# Nanobody variants against a cyanobacterial HEAT repeat protein

The target is a HEAT repeat domain-containing protein from Cyanophyceae, possibly a single domain of it. Its binding site is a mostly helical surface with an adjoining loop, where acidic side chains lie among arginines and nonpolar residues.

Target sequence: MTETKYYQQDTDLWHQLIDREKAYLEIRQNFLNSCQSKVELIRKALQNPTERGAALQILNYLTLEERQSLFDELIKLASVGHSDIELVHSAILSFDKIWLLDNIENHAESLLKKGTDEEYRRLLELYIQIDDGLTQRLVMKALQQKDPEIQEAGEDFENYLKTKRENLM

Starting binder, a 118-residue nanobody (VHH): QGQLVESGGGLVQPGGSLRLSCADAGDTFSGYTYAWYRQAPGKERELVARISIDGSTDYADFVKGRFTISRDNAKSTLYLQMNSLKPEDTAMYYCARIYYRFVERVYWGQGTRVTVSA

Predicted starting complex, target first:
């Protein structure tokens, strides 16, 4: 096969990608402008692994109130591992820091009460990106649990915080 | 959190192939980075291959395209396809689950033995 044949095929693929992106952007704007039940549809999409990534991306275009109404779903998704966990953490980190500090512990409470070391570690990963004081409170909660794996999560993040503080001094 | 259970090891002639499997029971398989390590007698445990949450892969230089790491999130199973096996590939092979962000934590399987000899 010639170099020209591969170049034309690659160029055609690129143009198809661009055409689909333009079509997507138009449809997205129509959805945002016209869909009366968009928050509820997005809530259901967050619960569906095949739609979750798209739902997380469209959150950027919702109002603050609409995003806040979805925060319970976001915290649930942030507390366990799955293929979109980093996108979920990024979506939560896009919230105002003061609002997060005022609200996140209350939303996480039931998840931690029913949770294992997984919920503790995933929420610790999130909290460390928000605020060290917030993280220290969860570390202390983890260290008070009877489950050795939860205690280990607390110890690991306590050591991380100590090292971080030493490096900043 | 389930235990990591490796299988698929055995005795094989040089040039042969084996497929290692590692099952990790639990609903959170798709949320971890996984790796294969190996340890020959008297040597340190060394990385063979790693596969990230997004499916990105890394291979040790000695693999040279002979091995392929893959994951099946629906079956919660990690694989290592080993082709063109050489006697120096003889080792205990370990599945590793890696908890990665900010605090790296490695959970090891018990290992499966691979022996490559004429």
């Amino acid at each position: 096969m010639t170099e020209t044949k591969y170049y034309q095929q690659d160029t055609d693929l690129w143009h198809q990608l661009i055409d689909r992106e333009k079509a997507y952007l138009e449809i997205r704007q129509n959805f945002l402008n016209s869909c009366q039940s968009k928050v509820e549809l997005i809530r259901k999409a967050l619960q569906n692994p095949t739609e979750r990534g798209a739902a997380l991306q469209i959150l950027n275009y919702l109002t603050l109130e609409e995003r806040q109404s979805l925060f319970d779903e976001l915290i649930k998704l942030a507390s366990v591992g799955h293929s979109d966990i980093e996108l979920v953490h990024s979506a939560i980190l896009s919230f105002d820091k003061i609002w997060l500090l005022d609200n996140i512990e209350n939303h996480a409470e039931s998840l931690l009460k029913k949770g294992t070391d997984e919920e503790y570690r995933r929420l610790l990963e999130l909290y460390i990106q928000i605020d060290d004081g917030l993280t220290q409170r969860l570390v202390m909660k983890a260290l008070q649990q009877k489950d050795p794996e939860i205690q280990e999560a607390g110890e690991d993040f306590e050591n991380y915080l100590k090292t971080k503080r030493e490096n900043l001094m | 959190q389930g235990q990591l259970v490796e299988s698929g090891g055995g005795l094989v002639q040089p040039g042969g192939s084996l497929r290692l499997s590692c099952a990790d029971a639990g609903d959170t398989f798709s949320g971890y980075t996984y790796a294969w390590y190996r340890q020959a007698p008297g040597k340190e445990r060394e990385l063979v291959a790693r596969i990230s949450i997004d499916g990105s892969t890394d291979y040790a230089d000695f693999v040279k395209g002979r091995f392929t790491i893959s994951r099946d999130n629906a079956k919660s199973t990690l694989y290592l396809q080993m082709n063109s096996l050489k006697p120096e590939d003889t080792a205990m092979y370990y599945c590793a689950r890696i908890y990665y962000r900010f605090v790296e934590r490695v959970y090891w399987g018990q290992g499966t033995r691979v022996t490559v000899s004429a």

Numbering is sequential along each chain and follows no antibody scheme. All structures and binding changes are computed predictions, unconfirmed by measurement.

In the starting model, the binder's CDR1 meets target S83, E118 and R122, and CDR2 rests against S83. CDR3 spans the target's helical stretches from R121 to Q129 and from E152 to Y160, and also reaches E86 and H89. Each step mutates the baseline, meaning the best design so far.

## CDR contacts along the target helices

Step 1. Introducing Y99->D in CDR3 is predicted to lower binding. The tyrosine lies against target R121, R122 and E125, hydrogen bonding to E125 and to the backbone of both arginines. The aspartate variant cannot be placed reliably. A shorter side chain plausibly gives up that packing while bringing negative charge near E125. Y99 stays.

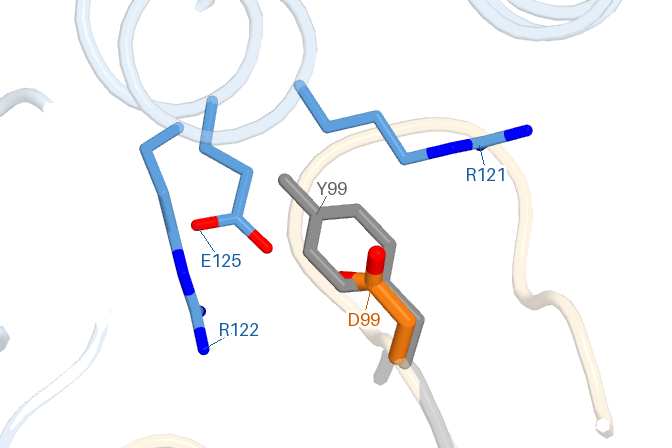
Y99->D laid onto the earlier pose beside target R121, R122 and E125, with the old side chain gray, the new one orange and target residues blue. Here and below, any dashes link polar atoms that lie close in one sampled model; a bond that most other predictions lack is treated as absent in the text.

Step 2. Benchmarked against the baseline, the CDR1 variant G31->S ranks lower for predicted binding. The glycine backbone hydrogen bonds to target R122, while the serine variant has no dependable docking geometry. Serine has the same backbone groups, so the cost may come from added bulk or from losing a conformation that glycine adopts easily. G31 stays.

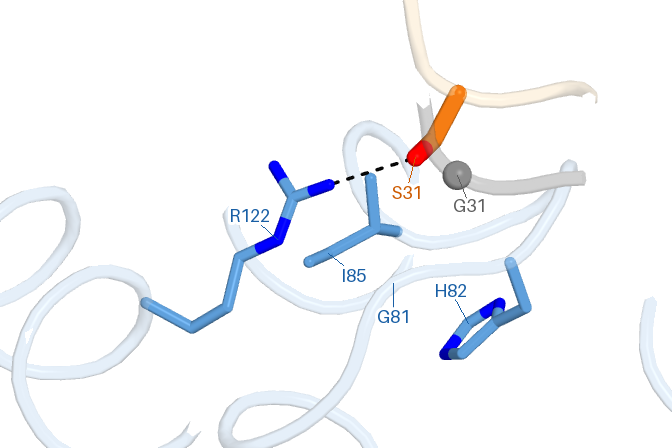
G31->S with target G81, H82, I85 and R122.

Step 3. R101->Q in CDR3 probably impairs binding, according to the model. The arginine rests on target E86 and E125 and hydrogen bonds to H89 and Q129. Where glutamine would sit is uncertain. It can still form hydrogen bonds, but it is shorter and neutral, which may suit these acidic neighbors less well. The mutation is dropped.

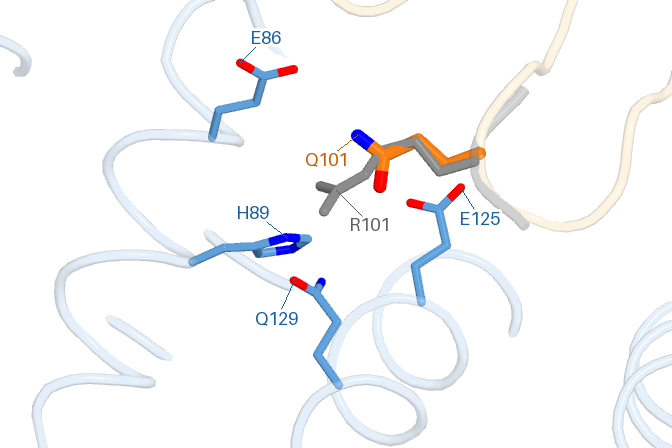
R101->Q with target E86, H89, E125 and Q129.

## CDR3 and the acidic patches

Step 4. Taken alone, R105->N is expected to bind less tightly than the baseline. The binder's arginine lies against target E152 and forms salt bridges with E152 and D156, despite the like charge of target R121 nearby. The asparagine variant yields no trustworthy arrangement. A neutral amide cannot form those salt bridges, which is the likely cost. The baseline is unchanged.

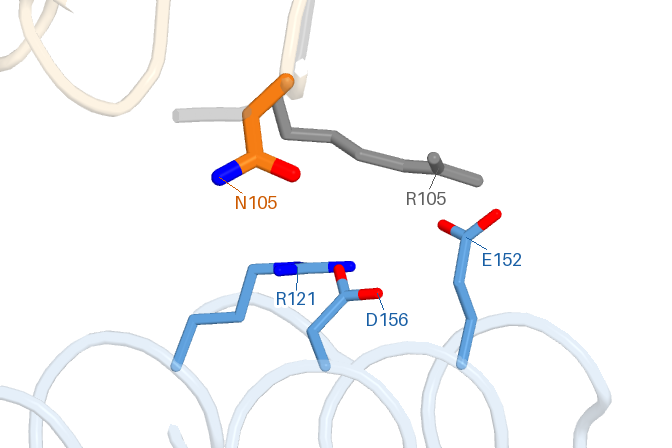
R105->N laid onto the earlier pose, with target R121, E152 and D156.

Step 5. Introducing R101->H lowers predicted binding. Arginine reaches target E86, H89, E125 and Q129, whereas the histidine's contacts are unresolved. Histidine is shorter and mostly uncharged at neutral pH, so, like glutamine, it may lack the reach or charge that this patch favors. R101 stays.

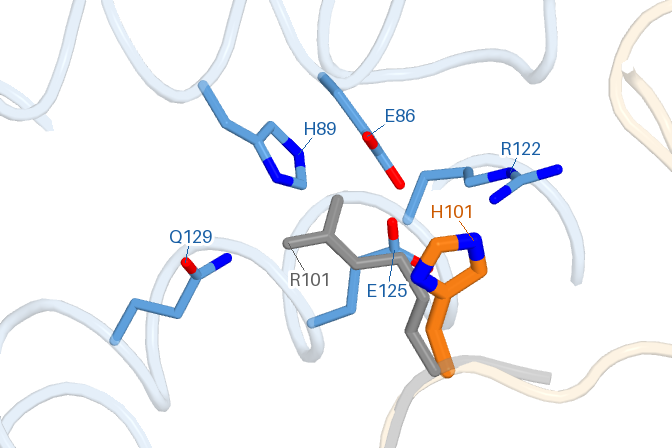
R101->H with target E86, H89, R122, E125 and Q129.

Step 6. Against the baseline, the variant combining R105->K and Y107->V ranks higher for predicted binding. Lysine keeps the salt bridge to target E152 and pairs with E149 in place of D156. Its packing shifts from E152 to target R121, whose like charge remains close. At binder position 107, the tyrosine's hydrogen bond to E152 disappears, and valine makes no lasting contact.

Lysine may fit this cluster of charges better, but neither mutation is tested separately, so the credit belongs to the pair. Both enter the baseline.

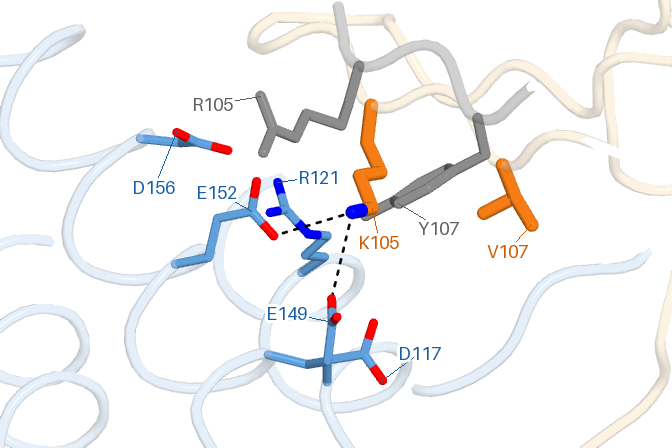
R105->K and Y107->V with target D117, R121, E149, E152 and D156.

Step 7. R101->E is predicted to impair binding severely. In the updated baseline, the arginine hydrogen bonds to target H89 and leans on E125. The glutamate variant has no reliable placement. Reversing the charge beside E125 would plausibly turn attraction into repulsion, a reading consistent with the milder losses for glutamine and histidine. The mutation is discarded.

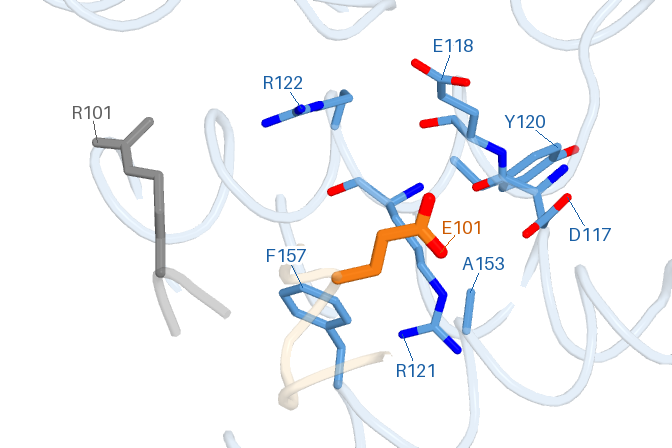
R101->E laid onto the earlier pose, with target residues including D117, E118, R121 and R122.

## The packing surface of CDR3

Step 8. Taken together, F102->M and V103->W give a variant expected to bind far less tightly than the baseline. Binder F102 nestles against target E125, I128, Q129 and Y160, while binder V103 covers target D156, F157 and Y160. Neither replacement can be located with confidence.

Methionine trades a flat ring for a flexible chain, and tryptophan is much bulkier than valine. Both are hydrophobic, which suggests that shape matters here, although the loss cannot be assigned to either mutation. Neither is kept.

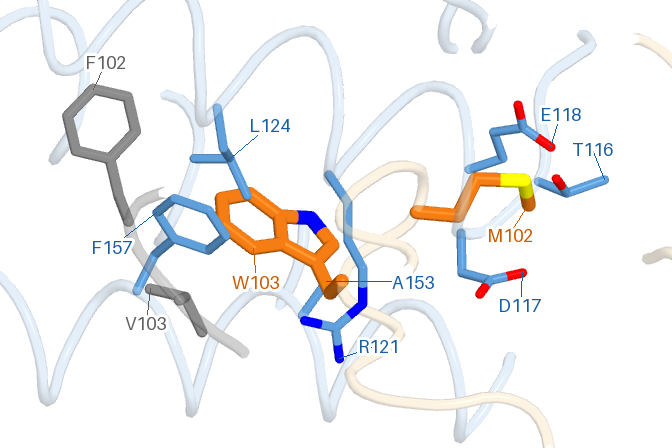
F102->M and V103->W laid onto the earlier pose, with target residues including R121, L124, A153 and F157.

Step 9. Introducing Y99->D, now alongside K105 and V107, sharply lowers predicted binding. The tyrosine still lies across target R121, R122 and E125 and hydrogen bonds to the R122 backbone. Aspartate again leaves the binding geometry unsettled, and lost packing and repulsion from E125 remain plausible causes. The baseline stands.

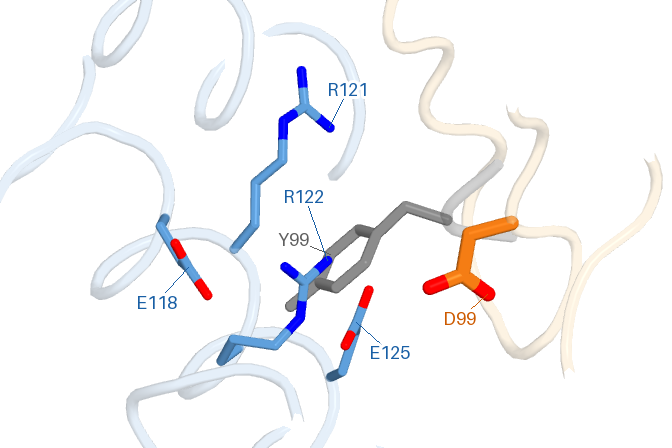
Y99->D with target E118, R121, R122 and E125.

## CDR1 beside target E118 and R122

Step 10. Compared with the current baseline, G31->S ranks lower for computed binding. Glycine still makes its backbone hydrogen bond to target R122, and the serine variant again cannot be positioned with any certainty. The same result with different CDR3 sequences suggests a constraint local to CDR1. G31 stays.

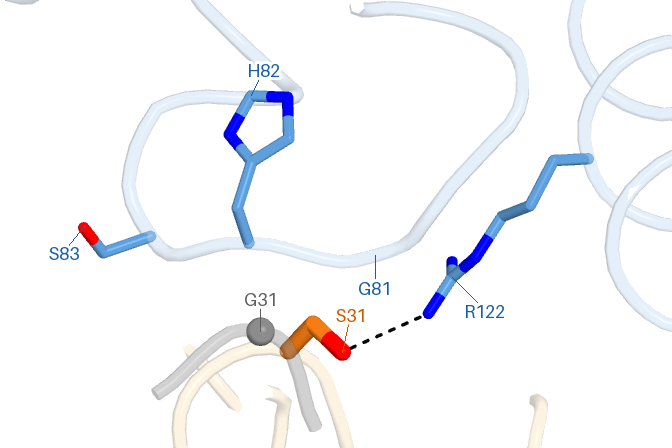
G31->S with target G81, H82, S83 and R122.

Step 11. G31->A probably impairs binding in the model. The alanine variant is too poorly defined to show whether the backbone bond to target R122 survives. Alanine adds only a methyl group, so serine's hydroxyl is unlikely to be the whole problem. Tight space or a need for glycine's backbone freedom would explain both substitutions. Alanine is not kept.

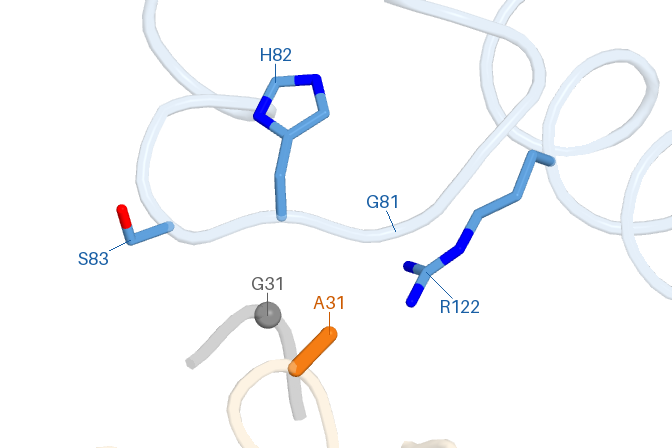
G31->A with target G81, H82, S83 and R122.

Step 12. On its own, Y32->H is expected to give weaker binding than the baseline. The tyrosine hydrogen bonds to target E118, whereas histidine only grazes E118 and R122. Elsewhere, binder K105 loses its salt bridge to target E149. The smaller ring probably cannot place a donor where the tyrosine hydroxyl sits. Y32 stays.

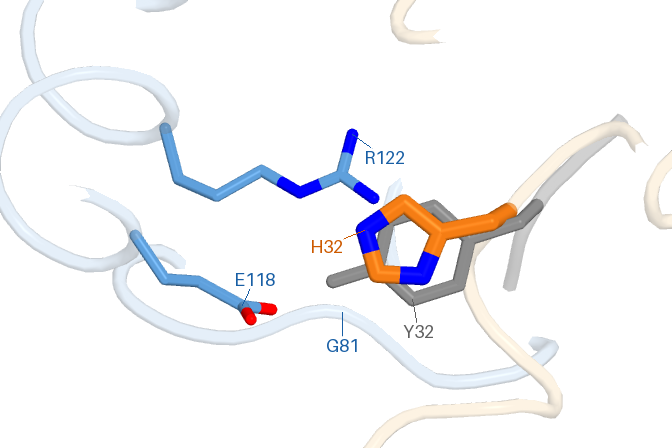
Y32->H with target G81, E118 and R122.

## Around the target helix from E118 to E125

Step 13. Introducing Y100->G in CDR3 greatly raises predicted binding. The tyrosine has no persistent contact with the target, and glycine only brushes target R122 and E125. The larger changes involve its neighbors: binder Y99 gains packing against target E118, and binder R101 gains a backbone hydrogen bond to target E125 while losing its bond to H89.

Removing a bulky, unengaged ring and freeing the backbone may let the loop settle against the helix. G100 joins the baseline.

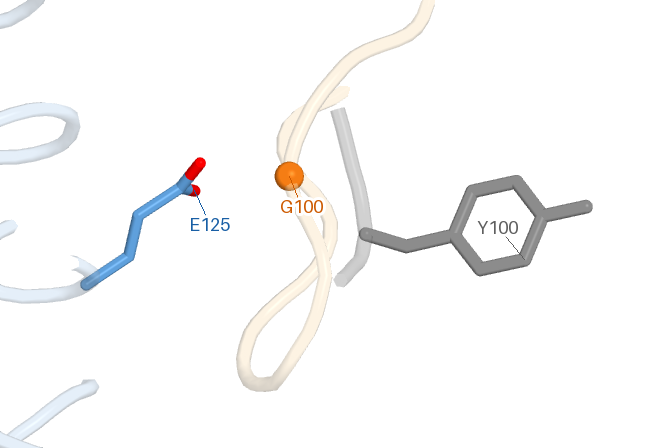
Y100->G with target E125.

Step 14. Benchmarked against this baseline, Y32->W ranks far lower for predicted binding. The tyrosine now both packs against target E118 and hydrogen bonds to it. Tryptophan keeps neither interaction and makes only glancing contact with target R122, while binder R101 loses a hydrogen bond to target Q129. With histidine also disfavored, the position seems to need tyrosine's particular length and hydroxyl. Y32 is retained.

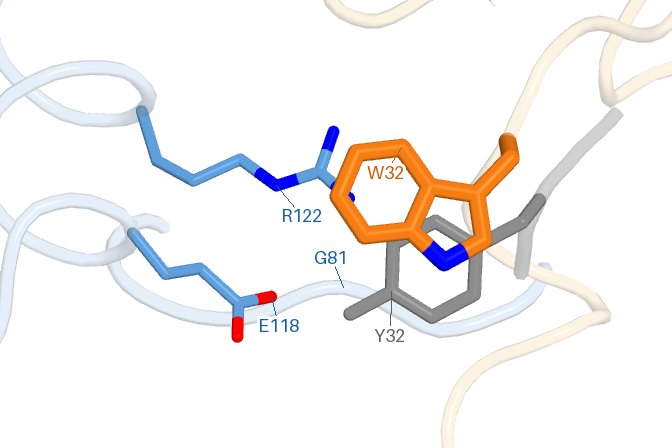
Y32->W with target G81, E118 and R122.

Step 15. Y99->Q probably impairs binding, by the computed ranking. The tyrosine lies against target E118, R121 and R122. Glutamine still rests on the arginines but meets E118 through a hydrogen bond. Binder S30 gains packing on target S83 and a hydrogen bond to its backbone, while binder Y32 stops packing against E118. The added polar contacts apparently do not make up for the smaller nonpolar surface at position 99. The mutation is dropped.

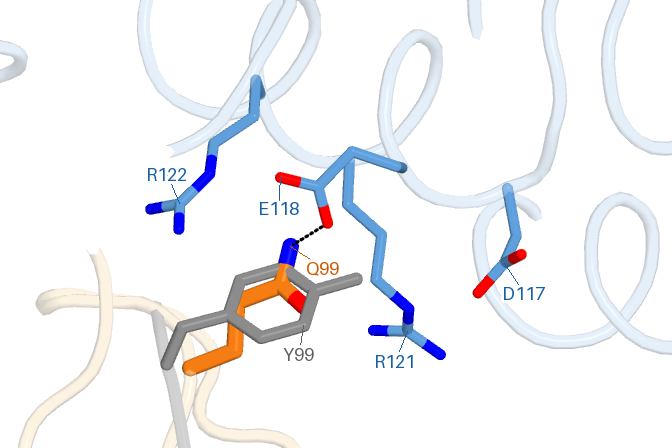
Y99->Q with target D117, E118, R121 and R122.

Step 16. Taken alone, the Y99->L variant is expected to bind more tightly than the baseline. Leucine covers the same target residues as tyrosine: E118, R121 and R122. The backbones of binder F102 and V103 gain hydrogen bonds to target E125. Against that, binder Y32 loses its packing on E118, and binder D54 comes near the like charge of target E86.

A compact hydrophobic residue may suit the aliphatic stems of the target's charged side chains while letting CDR3 sit closer. That would also fit the losses with polar aspartate and glutamine. L99 is carried forward.

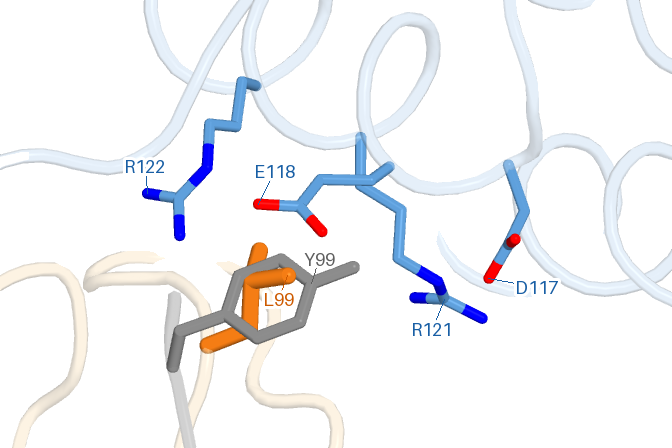
Y99->L with target D117, E118, R121 and R122.

## The whole interface

The best design in the series carries Y99->L, Y100->G, R105->K and Y107->V. It ranks far above the start for predicted binding, and its interface is modelled with confidence.

Final sequence: QGQLVESGGGLVQPGGSLRLSCADAGDTFSGYTYAWYRQAPGKERELVARISIDGSTDYADFVKGRFTISRDNAKSTLYLQMNSLKPEDTAMYYCARILGRFVEKVVWGQGTRVTVSA

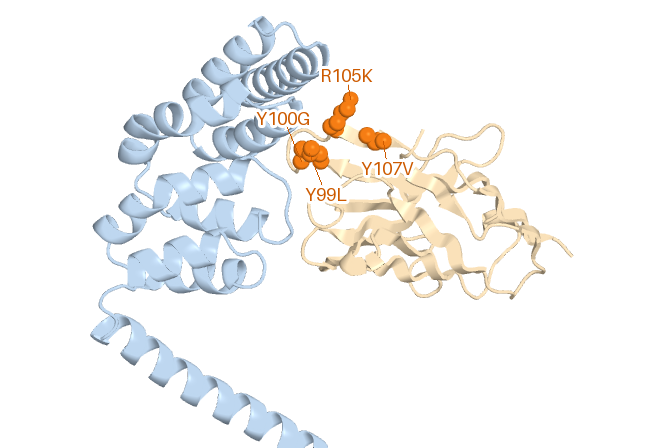
The final complex, with the target pale blue, the binder pale orange and side chains that differ from the start as orange spheres.

In CDR3, the predictions favor a loop whose backbone at positions 101 to 103 hydrogen bonds to target E125. They prefer glycine at 100, and leucine at 99 against target E118, R121 and R122. Binder F102 and V103 cover the patch around target I128, F157 and Y160.

Positive charge is favored at binder positions 101 and 105. Arginine leads the residues tried at 101, although only its backbone makes a steady contact in the final model. Lysine at 105 pairs with target E152, and its advantage is seen only together with valine at 107.

In CDR1, the predictions favor glycine at 31, with its backbone bonded to target R122, and tyrosine at 32, bonded to target E118. Binder S30 and I53 rest on target S83, and I53 also on I85, but alternatives there are untested.

The predictions argue against adding even a small side chain at binder position 31, swapping the ring at 32, placing aspartate or glutamine at 99, removing the positive charge at 101 or 105, and combining methionine at 102 with tryptophan at 103.